A methionine lies at the centre of the binding site on this DH domain-containing protein from Alteromonadales, on a helical face where nonpolar side chains are interspersed with acidic ones. The binder is a 63-residue minibinder that meets this face with two helices. All structures and binding effects described here are computed, not measured.

Target sequence: MSEKIQWQPISMLPLLVQMVEEVHSSTQQQTLNLEKAKGNPFLFSACELIRTERAYQEQLGSLSLFQQQCERWLAEDIQPENEVMVMDTLERLLEMDIMTKTVLTQLKSFVGT

Starting binder sequence: MSEGEIEERKAKRKKELREESLKLLKEKAELMAKMGEDPGKAKKRIEEIERKLAENKAEILSL

Backbone model:
Amino acid sequence: MSEKIQWQPISMLPLLVQMVEEVHSSTQQQTLNLEKAKGNPFLFSACELIRTERAYQEQLGSLSLFQQQCERWLAEDIQPENEVMVMDTLERLLEMDIMTKTVLTQLKSFVGT
Amino acid sequence: MSEGEIEERKAKRKKELREESLKLLKEKAELMAKMGEDPGKAKKRIEEIERKLAENKAEILSL
């Protein structure tokens, strides 16, 4: 059984932009929360840490799909305004990949302490 | 020069700007990931990349 990836039309760009902005904001906040929590490892249970790690590992996969969607749109003949918006979104996605890996690294430091 | 040739040159320029911008975006991401090694140099290069990206986007919109 093969899996299908349903690639979206450029008309879905505004929705993707909104989703990316929401995920970016939540990931940024998580990075700040974990940085503040470094001095208090008792703030998180092992269950919370595992659940959070799984969520951000799944996010890496979602970010990869969003990046591929943006690259596919750039290969189409799209309007310049949409092209710029896709490029801006792709820039955020690349930054979010790094931020998500940072969260995962921060979470591992709590487990190791 | 015909209208077809003008549009072909614009399309080629747009593709060049897109390819350069994608390369710059990937370089920026790598610099951000390595910020702890040489923050001052990385920050300066990131600012240069952001300026070039802004120029490329403006040119794309003007074509």

Each candidate is made from the running best, initially the starting binder, and compared with it. Mutations are carried forward only where stated.

L61E, on the binder's second helix, is predicted to bind far worse. Leu61 rests against target Pro80, Glu81 and Val84, whereas the glutamate variant cannot be placed reliably. A carboxylate probably suits neither the nonpolar proline and valine nor the negative charge of Glu81.

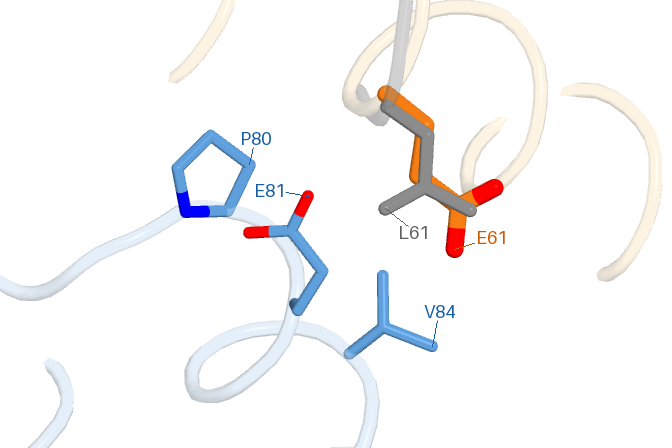
L61E laid onto the earlier pose near target Pro80, Glu81 and Val84, with the old side chain gray, the new one orange and target residues blue. Dashes in these pictures mark polar contacts in a single prediction; the text follows the consensus of the predictions, so the two can differ.

L25I, on the first helix, gives a large predicted gain and becomes the running best. Leucine touches target Glu91, and isoleucine keeps that contact while also reaching Met87. The two side chains are isomers, so the benefit likely comes from shape, with branching nearer the backbone fitting better against the methionine.

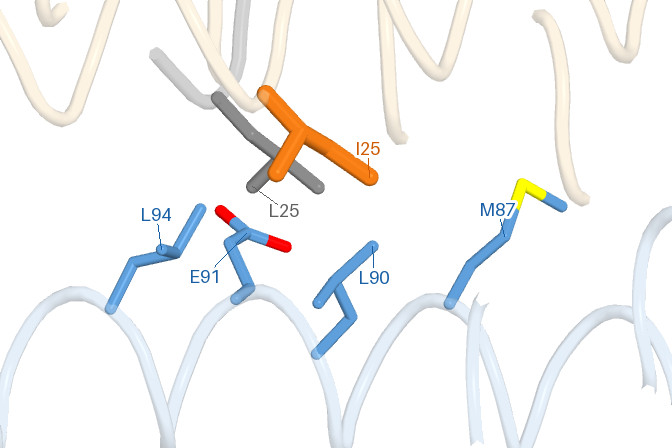
L25I with target Met87, Leu90, Glu91 and Leu94.

L61P is expected to hurt. Proline retains target Val84 but gives up Pro80 and Glu81. Its compact ring has less reach than leucine and, lacking a backbone amide hydrogen, may also distort the end of the binder's second helix.

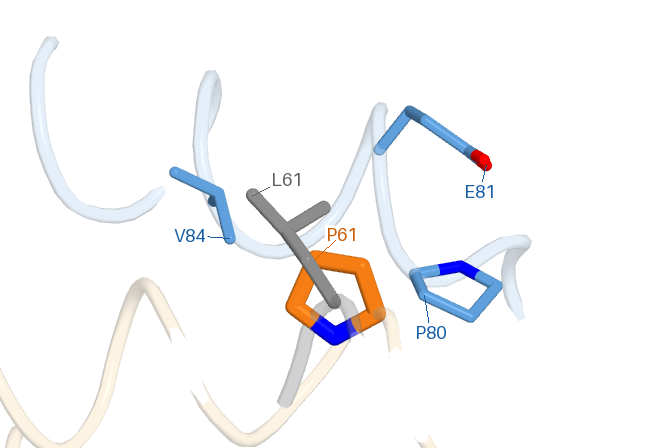
L61P beside target Pro80, Glu81 and Val84.

With K57W, computed binding goes down sharply. Lys57, on the second helix, lies against target Val84 and Met87 and forms salt bridges with Asp88 and Glu91. Tryptophan instead contacts Met87, Leu90, Glu91 and Leu94, with the binder in a different pose. The new nonpolar contacts apparently cannot replace the charge pairing.

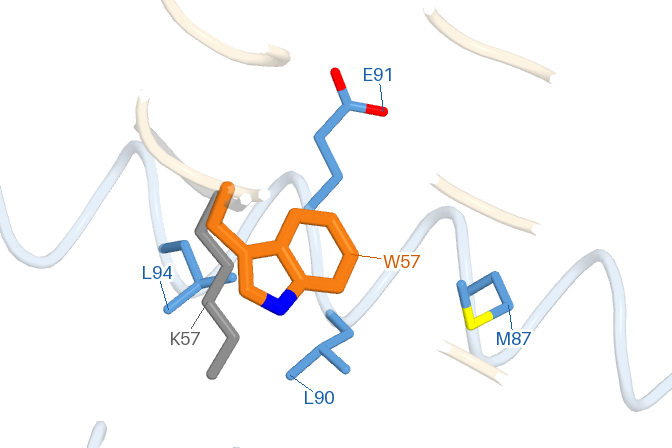
K57W, with the old binder laid onto the new pose, near target Met87, Leu90, Glu91 and Leu94.

R18F/A29I brings a large predicted loss. In the running best, binder Arg18 touches target Leu74, hydrogen-bonds to its backbone and forms a salt bridge with Glu83, while binder Ala29 sits against target Leu94. The candidate has no dependable binding mode. Lost polar contacts or crowding by either new side chain could be responsible.

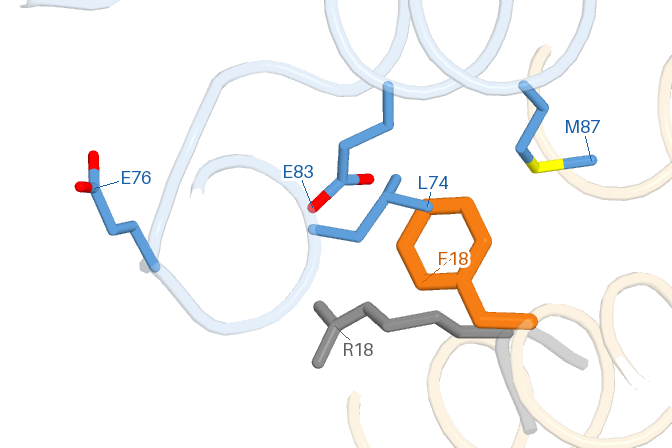
R18F among target Leu74, Glu76, Glu83 and Met87.

I60V is predicted to bind more weakly. Ile60, on the second helix, spans target Pro80, Glu83, Val84 and Met87. Valine, one carbon smaller, reaches only Pro80 and Val84, which suggests that the extra carbon provides useful coverage of this patch.

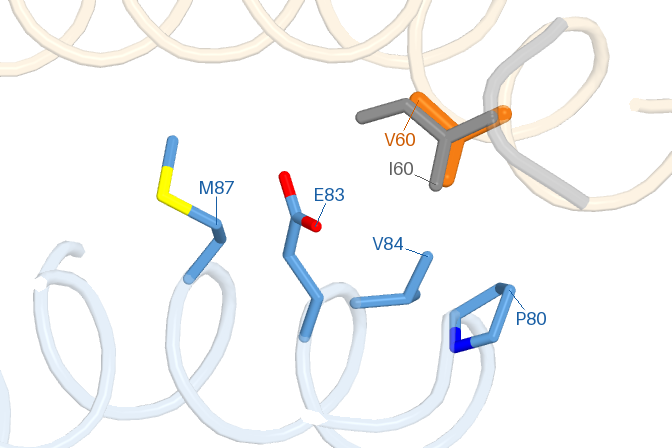
I60V with target Pro80, Glu83, Val84 and Met87.

K57A is expected to hurt greatly. Alanine removes both the amine that pairs with target Asp88 and Glu91 and most of the chain that lies along Val84 and Met87, and no convincing complex emerges. Since small and bulky replacements both fare poorly, lysine's combination of reach and charge seems to matter.

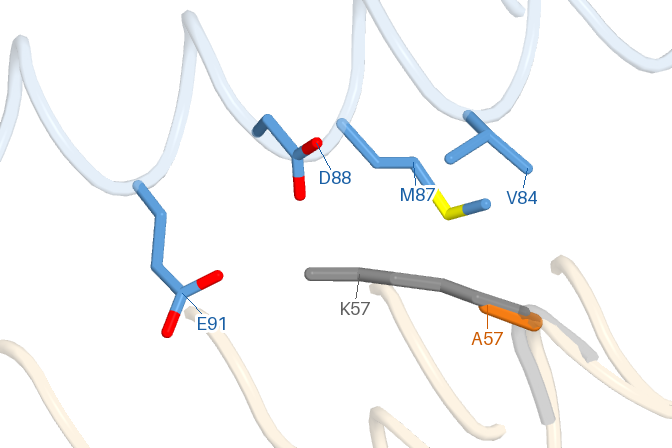
K57A overlaid on the earlier pose beside target Val84, Met87, Asp88 and Glu91.

For L61F, the predicted loss is large. Leucine's fit against target Pro80, Glu81 and Val84 gives way to an uncertain placement of the whole binder. Phenylalanine is also hydrophobic, so the difficulty is plausibly its larger, rigid ring.

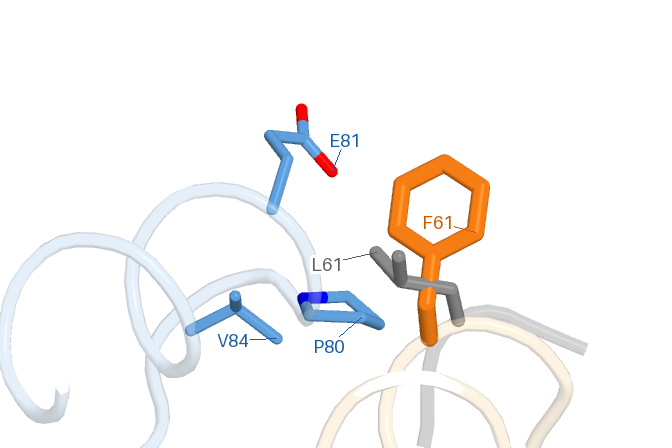
L61F next to target Pro80, Glu81 and Val84.

I25R/L61H is predicted to bind much more weakly. Binder Ile25 covers target Met87 and Glu91, and binder Leu61 the patch around target Val84; with both made polar, the model finds no trustworthy arrangement. Arginine might seem suited to the nearby acids, but both helices lose an aliphatic side chain, and the effects cannot be separated.

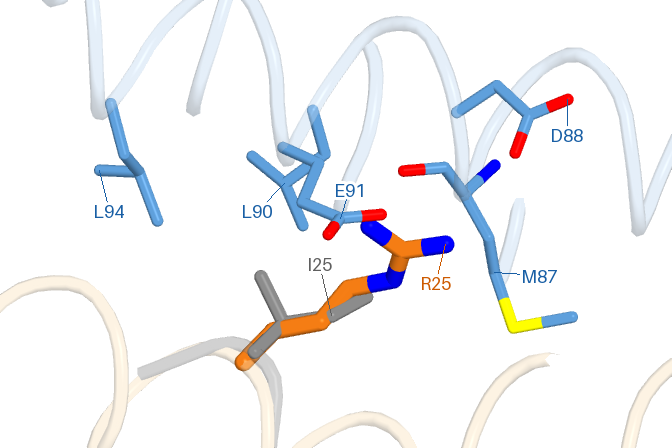
I25R laid onto the earlier pose among target Met87, Asp88, Leu90, Glu91 and Leu94.

Computed binding goes far down with L22Y. Leu22, on the first helix, makes a nonpolar contact with target Leu74, and the tyrosine variant has no well-defined position on the target. The ring and its hydroxyl may be too long for the available space.

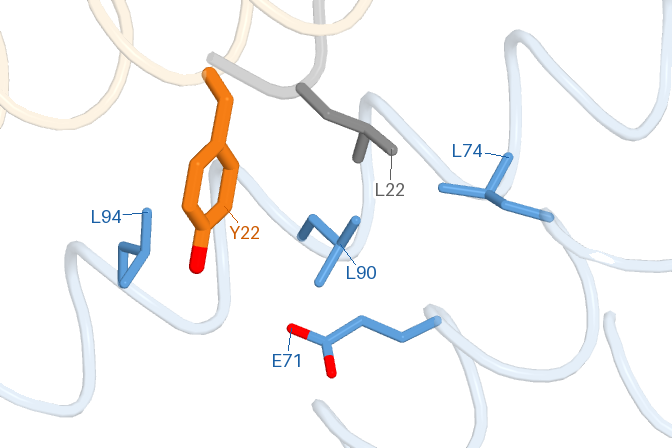
L22Y near target Glu71, Leu74, Leu90 and Leu94.

I25W/A33M is predicted to bind far worse. Both mutations enlarge first-helix residues that already touch the target, Ile25 at target Met87 and Glu91, and Ala33 at target Ile98. No reliable complex results, possibly because one or both bulkier side chains hold the helix away from the surface.

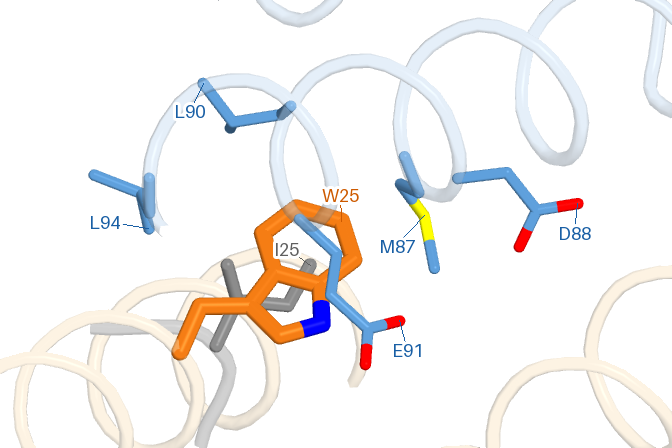
I25W with target Met87, Asp88, Leu90, Glu91 and Leu94.

R18F/K26S produces a large predicted loss. It removes the salt bridges from binder Arg18 to target Glu83 and from binder Lys26 to target Glu71, and the binding mode becomes uncertain. Losing positive charge against an acidic site may contribute. Both candidates containing Phe18 fare badly, but neither tests it alone.

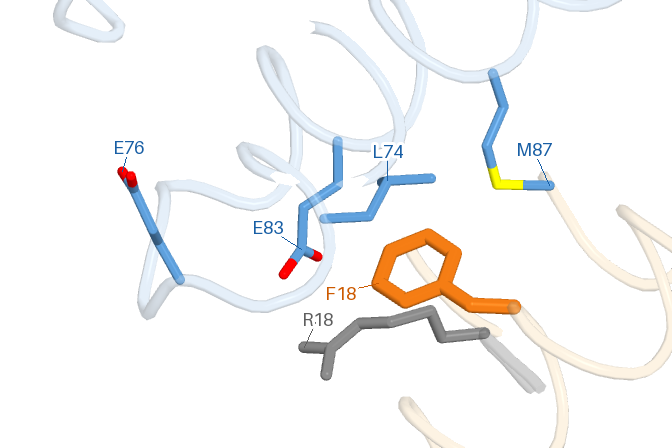
R18F beside target Leu74, Glu76, Glu83 and Met87.

K14Y leaves predicted binding about the same. Lys14, on the first helix, only grazes target Pro80 and Glu83. Tyrosine lies against both and hydrogen-bonds to Glu83 and the Ile78 backbone. These additions may be offset elsewhere, as binder Ile60 loses target Glu83 and binder Glu50 comes close to the like-charged target Glu91.

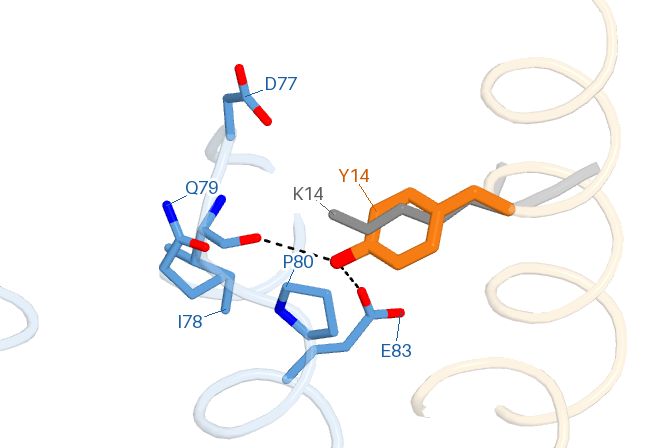
K14Y with target Asp77, Ile78, Gln79, Pro80 and Glu83.

K14Q is predicted to bind better and joins L25I in the running best. Where lysine makes marginal contact, glutamine rests on target Glu83 and hydrogen-bonds to it. A compact amide seems to suit this edge of the site, even though binder Arg18 loses its hydrogen bond to the target Leu74 backbone and binder Ile60 loses target Glu83.

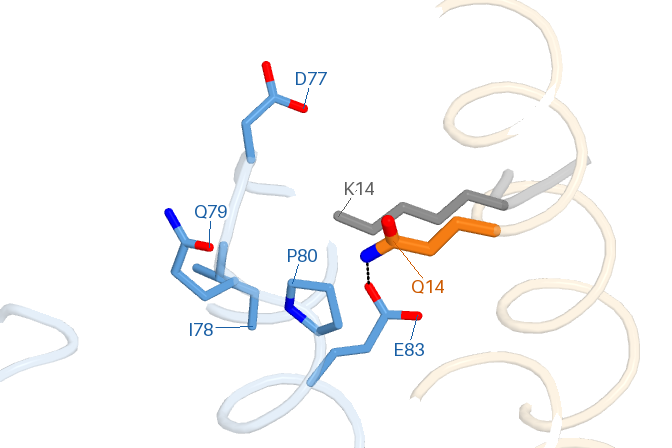
K14Q near target Asp77, Ile78, Gln79, Pro80 and Glu83.

K28H/K57Y is expected to hurt. Binder Lys28 pairs with target Glu91, whereas histidine makes no lasting contact. Binder Tyr57 touches target Val84 and Met87 but lacks lysine's salt bridges to Asp88 and Glu91, and binder Met32 slips off target Glu95. Lost charge pairing is a likely cause, though each mutation's share is unknown.

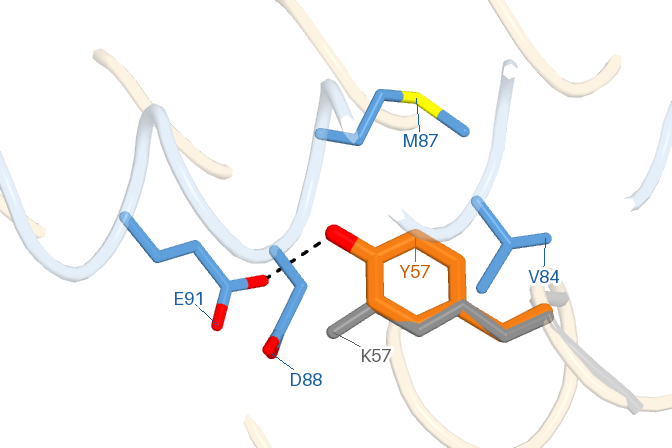
K57Y among target Val84, Met87, Asp88 and Glu91.

With K26Y/E47A, computed binding goes up, and both mutations are carried forward. Binder Lys26 by now only brushes target Glu71, while tyrosine hydrogen-bonds to it and lies against Leu90 and Leu94. Binder Gln14 gains target Pro80 and a hydrogen bond to the Ile78 backbone, and binder Ile25 gains target Leu90. Binder position 47 makes no persistent contact before or after. The contacts point toward tyrosine, but removing a negative charge could also help against an acidic target, so the gain belongs to the pair.

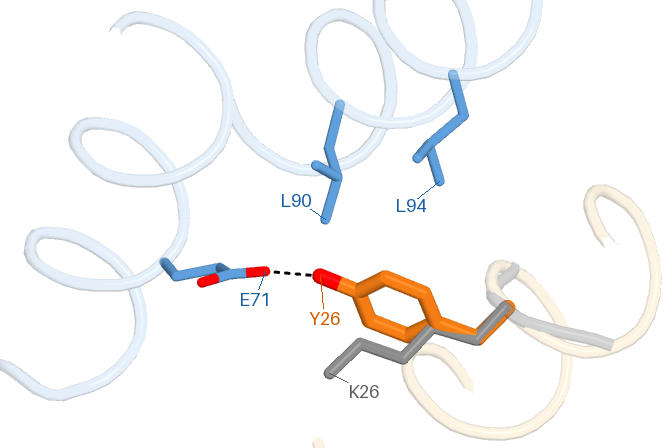
K26Y with target Glu71, Leu90 and Leu94.

I60Y is predicted to bind much worse. Tyrosine keeps isoleucine's contacts with target Pro80 and Val84 and adds packing and a hydrogen bond at Glu83. Binder Gln14, however, loses target Pro80 and its hydrogen bonds to Ile78 and Glu83. The ring appears to compete with glutamine for the same part of the target.

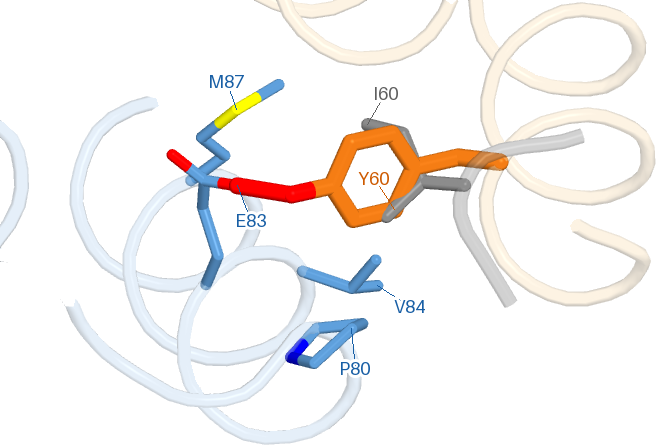
I60Y beside target Pro80, Glu83, Val84 and Met87.

R18G has little effect on computed binding. Arginine contacts target Leu74 and forms a salt bridge with Glu83, which glycine scarcely reaches. Binder Leu22 also loses target Leu74, while binder Tyr26 and Ile60 gain packing against target Glu71 and Met87, respectively. These gains may compensate, and the arginine seems dispensable in this background.

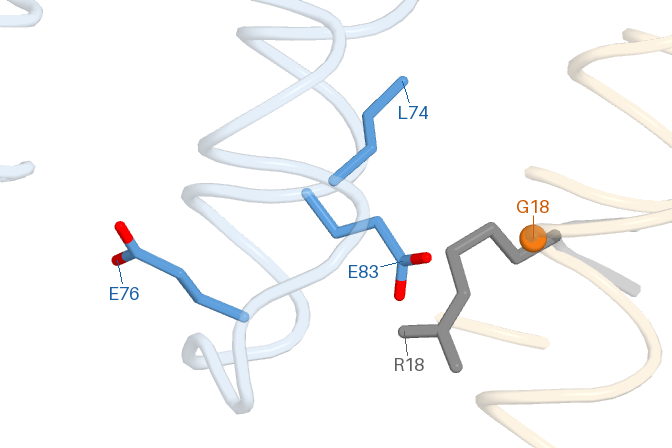
R18G near target Leu74, Glu76 and Glu83.

R18K/L61Y gives a predicted loss. Binder Lys18 still touches target Leu74 and Glu83 but trades the salt bridge for a hydrogen bond to the Leu74 backbone. Binder Tyr61 contacts target Glu81 and Val84, as leucine does. Elsewhere, binder Ala33 gains target Ile98 and binder Ile25 loses target Leu90. The contacts do not clearly explain the result, although L61F suggests that a ring at position 61 is unwelcome.

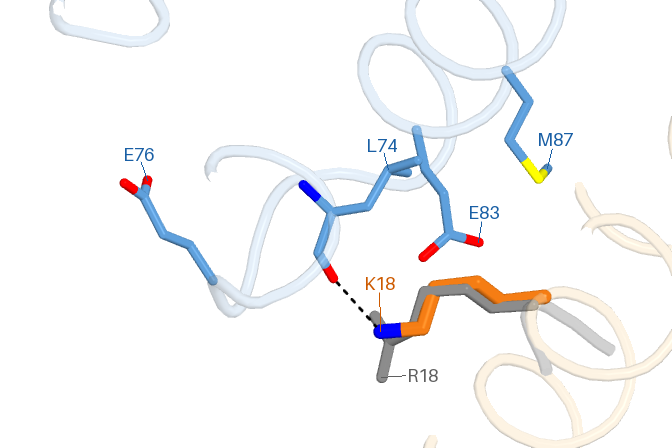
R18K with target Leu74, Glu76, Glu83 and Met87.

The best design overall is K14Q/L25I/K26Y/E47A. It is predicted to bind far better than the starting binder, and its interface is modelled with confidence.

Final binder sequence: MSEGEIEERKAKRQKELREESLKLIYEKAELMAKMGEDPGKAKKRIAEIERKLAENKAEILSL

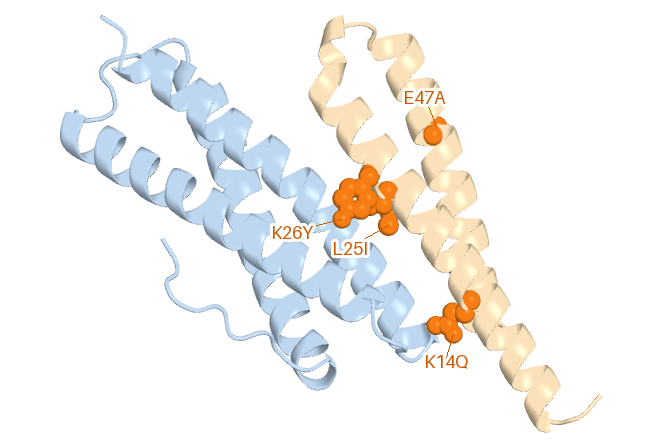
The whole final complex, with the target pale blue, the binder pale orange and the side chains that differ from the start as orange spheres.

The predictions favor a binder that covers the target's nonpolar stripe with medium-sized aliphatic side chains. On the first helix, these are Ile25 against target Met87 and Leu90, and Leu22 against target Leu74. On the second, they are Ile60 and Leu61 around target Pro80 and Val84. Binder Ala29 and Met32 extend the interface to target Leu94 and Ile98, though neither is varied alone.

Along the acidic borders, the predictions favor positive charges and hydrogen-bond donors: Lys57 for target Asp88 and Glu91, probably supported by binder Lys28, and Gln14 for target Glu83 and the neighbouring loop. Binder Tyr26, favored together with Ala47, offers a hydroxyl to target Glu71 and a ring to Leu90 and Leu94. Binder position 18 tolerates glycine in the best design despite the lost salt bridge.

The changes to avoid, by the same predictions, are aromatic rings at binder positions 22, 57, 60 and 61, shorter side chains at 57 or 60, and glutamate or proline at 61. Arginine or tryptophan at 25 and phenylalanine at 18 are also suspect, although they appear only alongside other mutations.